The target is archaeal DNA-directed RNA polymerase subunit F.

Target sequence: MGDILEIKNITVAEAKEIINTQLKDKKDLSLAEGKIKDFFNKTTTPSVEKVRVQAKELDSLGLPFELVVQLLDMQPQDTDDLRLAFSKQLVDYDSSMQTKILKVFRA

Starting minibinder sequence: SDDDDEESEILIPVQDENGEPIRPFLVKVKNFSKETLIEALEQIAEKLGFEDVKELLKHPNFFVVPFADGDEDDFDEFLEELQ

A model of the two together, with the target as the first chain:
Amino acid sequence: MGDILEIKNITVAEAKEIINTQLKDKKDLSLAEGKIKDFFNKTTTPSVEKVRVQAKELDSLGLPFELVVQLLDMQPQDTDDLRLAFSKQLVDYDSSMQTKILKVFRA
Amino acid sequence: SDDDDEESEILIPVQDENGEPIRPFLVKVKNFSKETLIEALEQIAEKLGFEDVKELLKHPNFFVVPFADGDEDDFDEFLEELQ
């Protein structure tokens, strides 16, 4: 009987990096491997290096983990994007925190 | 493996009805099995607010990619049975 050691929600950028690394140069993909490779080929993500830096900055703000993952996937550009993310997570933050969050995603 | 224990990482990219990922999950398991996969899917369904694994799997692009050796063909057959 197998044991679950860890279940961890990760960003799409990390998932894409894992899949690209695991499937690089593999010649004979299973049906499932082909589907996930095709999915990530169609999916635009920021670089995983950028996302990792953003994650560290968001963690310093003390935000809930699930919100951090959602923000990293969304790459919010303005307060309207933040309001959408907050509504999905059933949280609310004042304008000072919203400004701090948006600075993380400003290029 | 040194100790007869096999650790595997399984990526479970859950997709919405439009084919966009909702929440990818990385699952570490010891001695991968169908039972372990079902248990992981049950925990993910609960986290995402689905009633059960069958509701989670109704999305047409749901898939799981095992990173461990040995069970890929059985795993693909299992996924086909679930869909």
């Amino acid at each position: 009987m197998g044991d679950i050691l860890e279940i961890k929600n990760i960003t799409v950028a990390e998932a894409k990096e894992i899949i690209n690394t695991q499937l690089k140069d593999k010649k004979d993909l299973s049906l499932a491997e082909g589907k996930i490779k095709d999915f990530f080929n169609k999916t635009t993500t920021p670089s995983v290096e950028k996302v990792r830096v953003q994650a560290k900055e968001l963690d310093s703000l003390g935000l809930p983990f699930e919100l951090v993952v959602q923000l990293l996937d969304m790459q919010p550009q303005d307060t309207d994007d933040l309001r959408l993310a907050f509504s999905k997570q059933l949280v609310d933050y004042d304008s000072s925190m919203q400004t701090k969050i948006l600075k993380v995603f400003r290029a | 493996s040194d100790d007869d224990d096999e650790e595997s990482e399984i990526l479970i990219p859950v997709q919405d009805e439009n084919g966009e990922p909702i929440r990818p999950f990385l699952v570490k398991v010891k001695n991968f099995s169908k039972e372990t996969l079902i248990e992981a899917l049950e925990q993910i369904a609960e986290k995402l607010g689905f009633e059960d694994v069958k509701e989670l799997l109704k999305h047409p692009n749901f898939f799981v990619v095992p990173f461990a050796d040995g069970d890929e063909d059985d795993f693909d057959e299992f996924l086909e049975e679930l869909q």

All structures and binding effects described here are computed, not measured.

Is there any binding benefit from Pro24Ile, Lys28Arg and Phe67Tyr in the starting binder? Yes, a predicted benefit. On the binder's second strand, Ile24 keeps proline's contacts and also reaches target Phe40, while Arg28 adds a salt bridge to target Glu6. Loop residue 67 stays against target Gln22 but leaves Ile18. No substitution can be credited alone, and all three enter the template, the best design so far, on which the next is built.

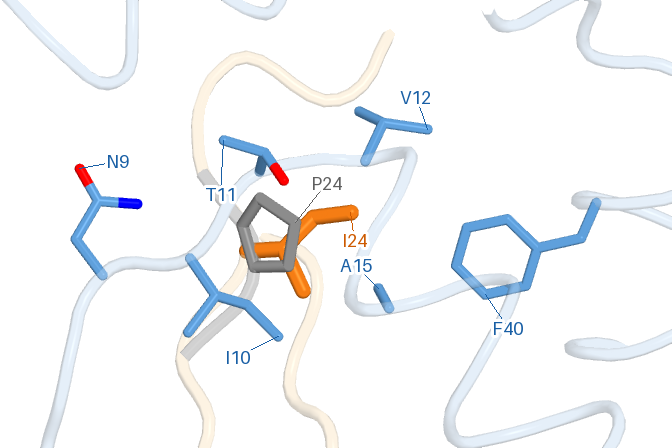
Pro24Ile beside target Ile10, Val12, Ala15 and Phe40, with the old side chain gray, the new one orange and target residues blue. Only one of the repeated predictions is pictured each time, with dashes for its possible hydrogen bonds; a bond that most other predictions lack is treated as absent in the text.

Is binding better after Asp76Ile, or not? Not. It's predicted to be worse. Asp76, in the binder's third helix, hydrogen-bonds to the target backbone at Leu31 and Ala32. Isoleucine's side chain cannot make such bonds and only grazes Ala32, which probably explains the loss.

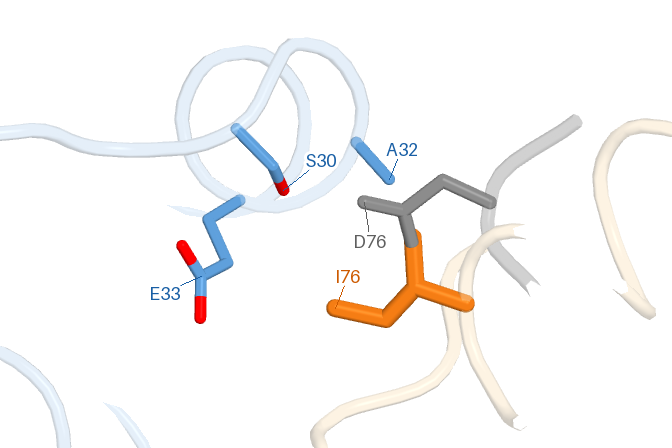
Asp76Ile near target Ser30, Ala32 and Glu33, with the old binder overlaid on the new pose.

Does the Pro66Val, Asp76Gln, Glu80Lys variant lose affinity for the target? Yes, much of its predicted affinity is lost. The binder shifts, and neither loop residue 66 nor third-helix residues 76 and 80 hold a lasting contact. Losing Asp76's hydrogen bonds again may contribute, though its share is unknown.

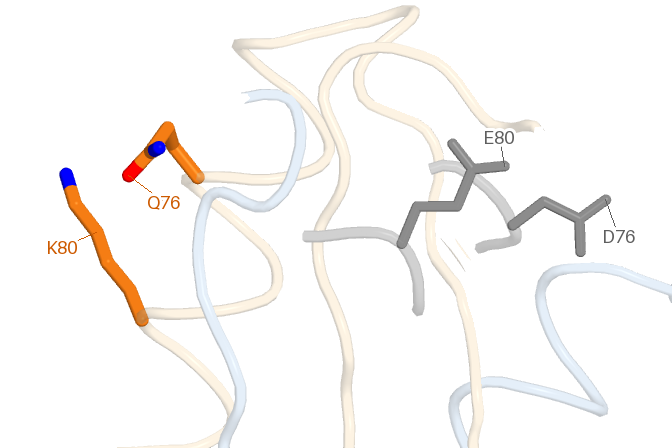
Asp76Gln and Glu80Lys, with the old binder overlaid on the new pose and no target residue near enough to draw.

Would Ile24Tyr be a gain or a loss for binding? A predicted loss. Tyrosine keeps isoleucine's hydrophobic partners and adds target Ile36, but the hydrogen bond to target Asn9 disappears, and binder Val65 leaves Ile36. The ring may be too bulky to sit here without disturbing its neighbors.

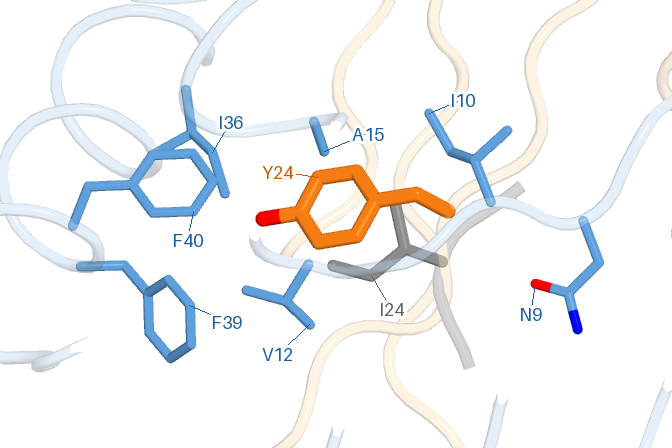
Ile24Tyr among target Asn9, Ile10, Val12, Ala15, Ile36 and Phe40.

Does binding benefit from Arg28Asn, Gln43Phe and Pro66Asn? No, they are a large predicted liability, and no reliable complex emerges. In the template, Arg28 pairs with target Glu6, first-helix Gln43 rests against target Ile7, and Pro66 brushes target Glu33. Neutral asparagine cannot replace the salt bridge, which is one possible cause.

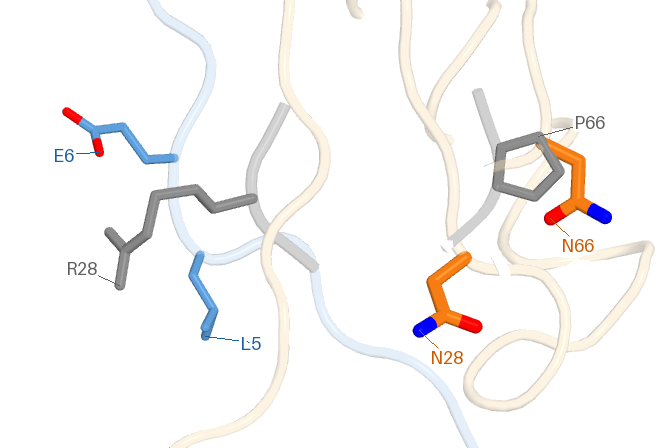
Arg28Asn and Pro66Asn, overlaid on the earlier pose, with target Leu5 and Glu6.

Is binding better after Arg23Lys, Ala40Val and Gln43Glu, or not? Not. It's computed to be worse. Second-strand Lys23 keeps the salt bridge to target Glu66, and in the first helix Val40 presses on target Ile4 while Glu43 stays against Ile7. Binder Arg28 loses some packing with target Glu6, but the contacts offer no clear explanation.

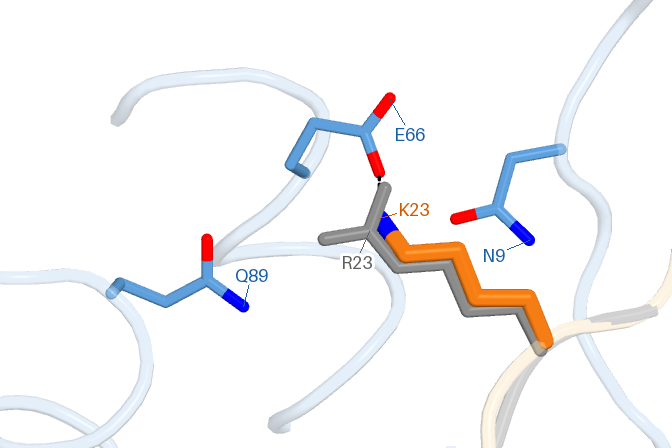
Arg23Lys near target Asn9, Glu66 and Gln89.

Does the Pro21Trp, Ile24Val, Val29Leu variant lose affinity? No, predicted affinity is roughly preserved, and the template stands. Loop residue 21 trades target Phe39 for Gln70, Met74 and Lys88. Val24 keeps isoleucine's contacts except target Val12, and Leu29 meets target Ile4 as valine does. Modest size changes at these two strand positions seem tolerable, unless gains mask losses.

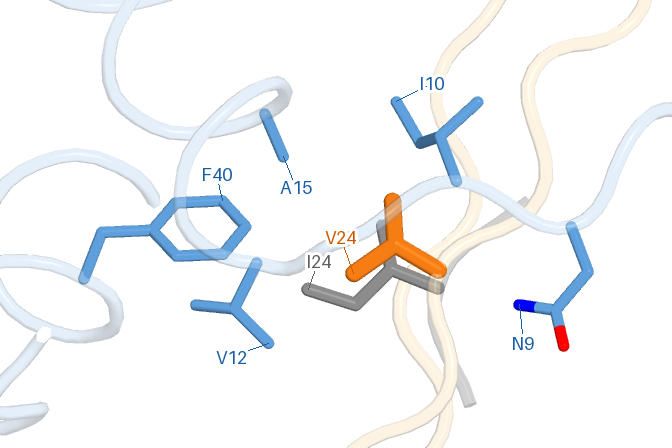
Ile24Val beside target Asn9, Ile10, Val12, Ala15 and Phe40.

Would Phe25Met, Arg28Ala and Phe63Ser be a gain or a loss? A large predicted loss, leaving the binder's placement uncertain. The design removes a second-strand ring lying against target Ile7 and Asn9, the salt bridge to target Glu6, and a loop ring touching target Ile36. Their separate effects cannot be untangled.

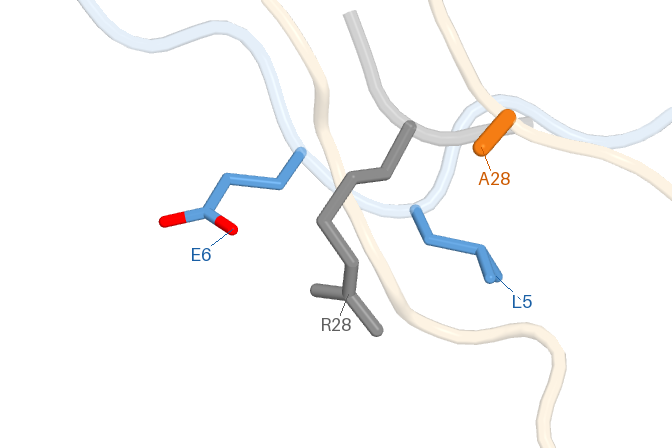
Arg28Ala, overlaid on the earlier pose, with target Leu5 and Glu6.

Is there any benefit from Pro21Leu? No real benefit or harm is predicted, so proline stays. It rests against target Phe39, whereas leucine only skims Phe39 and Val12. This loop contact seems to matter little.

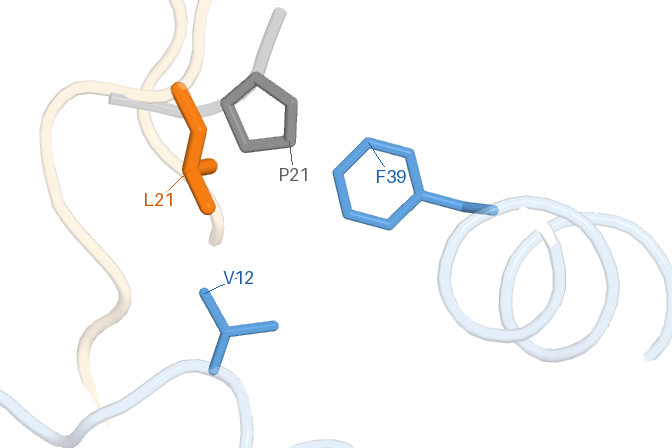
Pro21Leu near target Val12 and Phe39.

Is binding better after Arg28Glu, Val29Ser and Glu39Arg, or not? Not. It's predicted to be far worse, with no dependable binding arrangement. Glu28 would face the like charge of target Glu6, and Ser29 gives up a hydrophobic side chain beside target Ile4, which first-helix Glu39 only grazes in the template. Repulsion and lost packing are both plausible causes.

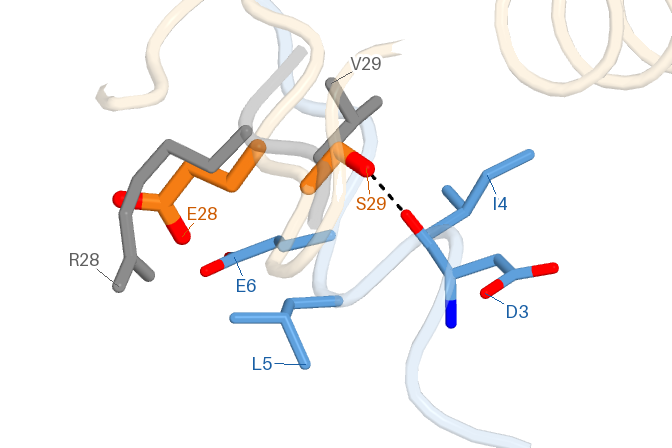
Arg28Glu and Val29Ser with target Asp3, Ile4, Leu5 and Glu6.

Does the Glu7Ala, Glu9Asn, Glu72Arg variant lose affinity? No, computed affinity is about the same, and the template is kept. On the first strand, Ala7 nearly loses touch with target Leu5, and position 9 has no lasting contact either way. In a loop, Arg72 removes a like-charge pairing with target Glu33 but forfeits a salt bridge to target Lys26, so the effects may cancel.

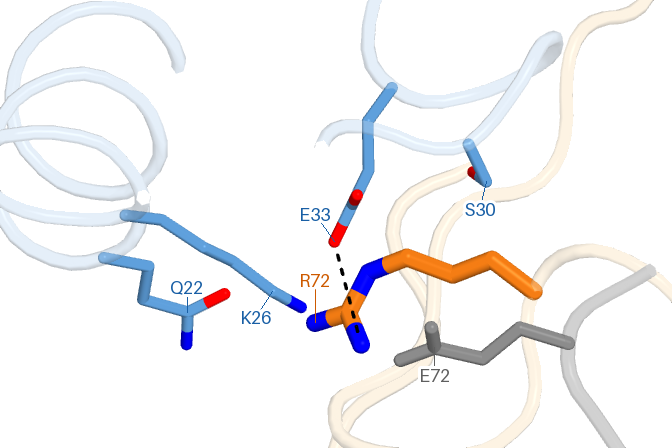
Glu72Arg near target Gln22, Lys26, Ser30 and Glu33.

Would Leu26Val be a gain or a loss? A large predicted loss. Both second-strand residues hydrogen-bond to the backbone of target Lys8 and touch Ile10, so these contacts do not explain it. Perhaps the shorter valine fills the space less well.

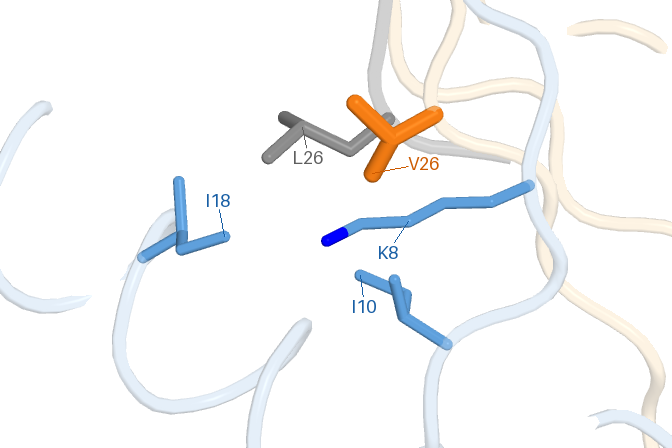
Leu26Val beside target Lys8, Ile10 and Ile18.

Does binding benefit from Phe63Gln? Yes, a benefit is predicted, and Gln63 joins the template. This is despite the loop residue giving up target Ile36 and finding no steady partner. Elsewhere, binder Lys47 meets target Ile7, and binder Asp69 forms a salt bridge with target Lys26, though it also nears the like-charged Glu33. The gain may come indirectly, as the interface resettles.

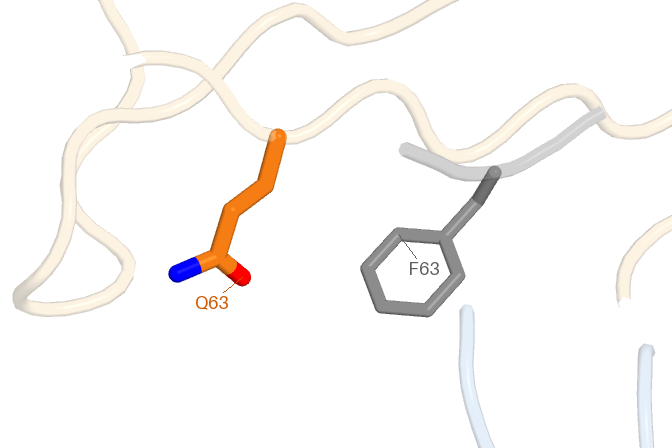
Phe63Gln, with the old binder overlaid on the new pose and no target residue near enough to draw.

Is binding better after Gln15Phe, Lys30Arg and Asn31Gly, or not? Better, by prediction, and all three are carried forward. First-strand Phe15 touches target Phe40 as well as Phe39, and binder Pro13 also gains Phe40. Arg30 keeps lysine's backbone bond to target Asp3 and its contact with Leu5, while loop residue 31 still only brushes the start of the target chain. Aromatic packing is an appealing explanation, but Phe15 is not tested alone.

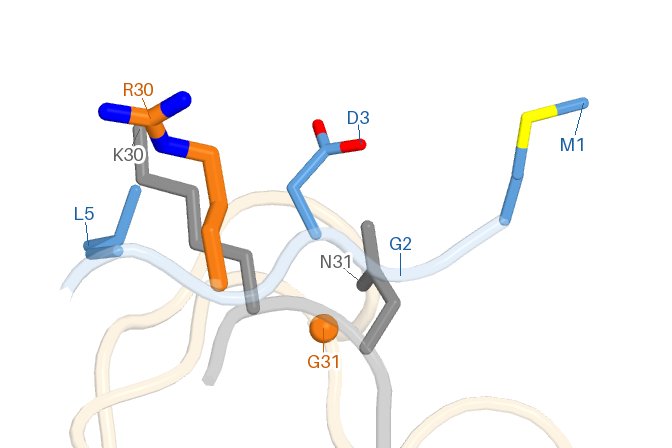
Lys30Arg and Asn31Gly near target Met1, Gly2, Asp3 and Leu5.

Does the Pro21Phe, Thr36Leu, Val65Leu variant lose affinity? Yes, predicted affinity falls sharply. Phe21 swaps target Thr43 for Phe39, and first-helix Leu36 lies more firmly against target Gly2, Asp3 and Ile4. Loop residue 65 keeps target Ile36 but exchanges Lys35 and Phe39 for Glu33. Binder Pro13 and Phe15 both lose target Phe40, suggesting that the added bulk unsettles this hydrophobic cluster.

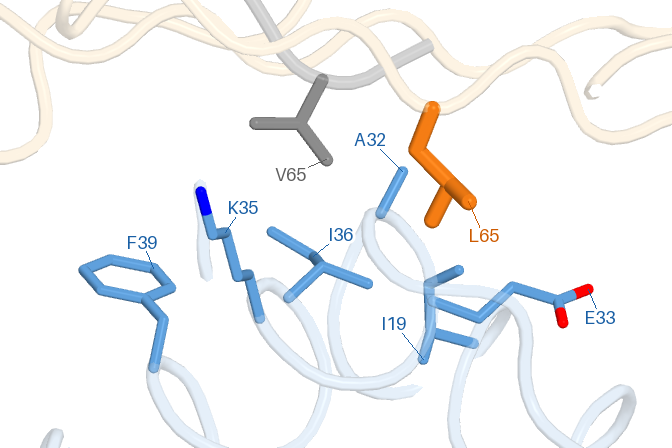
Val65Leu among target Ile19, Glu33, Lys35, Ile36 and Phe39.

Would Leu11Arg, Ile24Tyr and Val65Asp be a gain or a loss? A large predicted loss, with no trustworthy model of the complex. Charges replace first-strand Leu11, which touches target Ile19, and Val65, which touches target Ile36 and Phe39. Burying charge against such nonpolar residues is probably costly, and Tyr24 is already unfavorable alone.

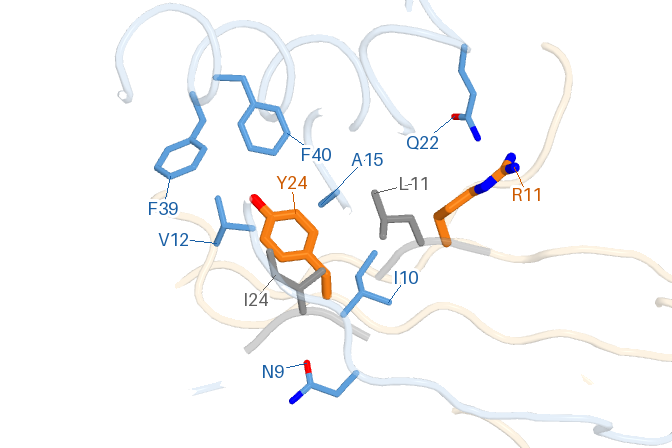
Ile24Tyr and Leu11Arg with target Ile10, Val12, Ala15, Gln22, Phe39 and Phe40.

The best design overall combines Gln15Phe, Pro24Ile, Lys28Arg, Lys30Arg, Asn31Gly, Phe63Gln and Phe67Tyr. It is predicted to bind far better than the starting binder, with a confidently modelled interface.

Final sequence: SDDDDEESEILIPVFDENGEPIRIFLVRVRGFSKETLIEALEQIAEKLGFEDVKELLKHPNFQVVPYADGDEDDFDEFLEELQ

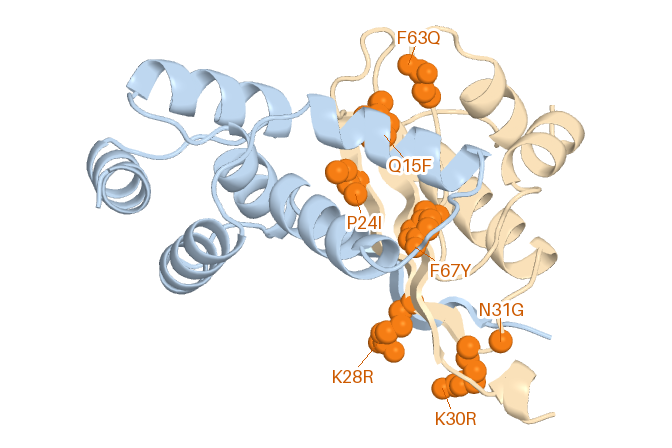
The final complex, with the target pale blue, the binder pale orange and the substituted side chains as orange spheres.

The predictions favor a binder whose second strand pairs with the target backbone from Asp3 to Ile10, through binder positions 24, 26, 28 and 30. Along it, they prefer a medium aliphatic residue at 24, leucine over valine at 26, and a hydrophobic residue at 29. Arginines at 23 and 28 complement target Glu66 and Glu6. Every design that replaces Arg28 loses a reliable pose, though always with other substitutions present.

On the target's helices, the favored design sets nonpolar side chains against Ile19, Ile36, Phe39 and Phe40, using binder Leu11, Pro13, Phe15 and Val65, while Tyr67 hydrogen-bonds to target Gln22. Binder position 63 does better with glutamine than phenylalanine, and 21 appears forgiving. The predictions argue against tyrosine at 24 and isoleucine in place of Asp76 and, less directly, against a negative charge at 28, extra bulk at 65, and charges on the hydrophobic patch.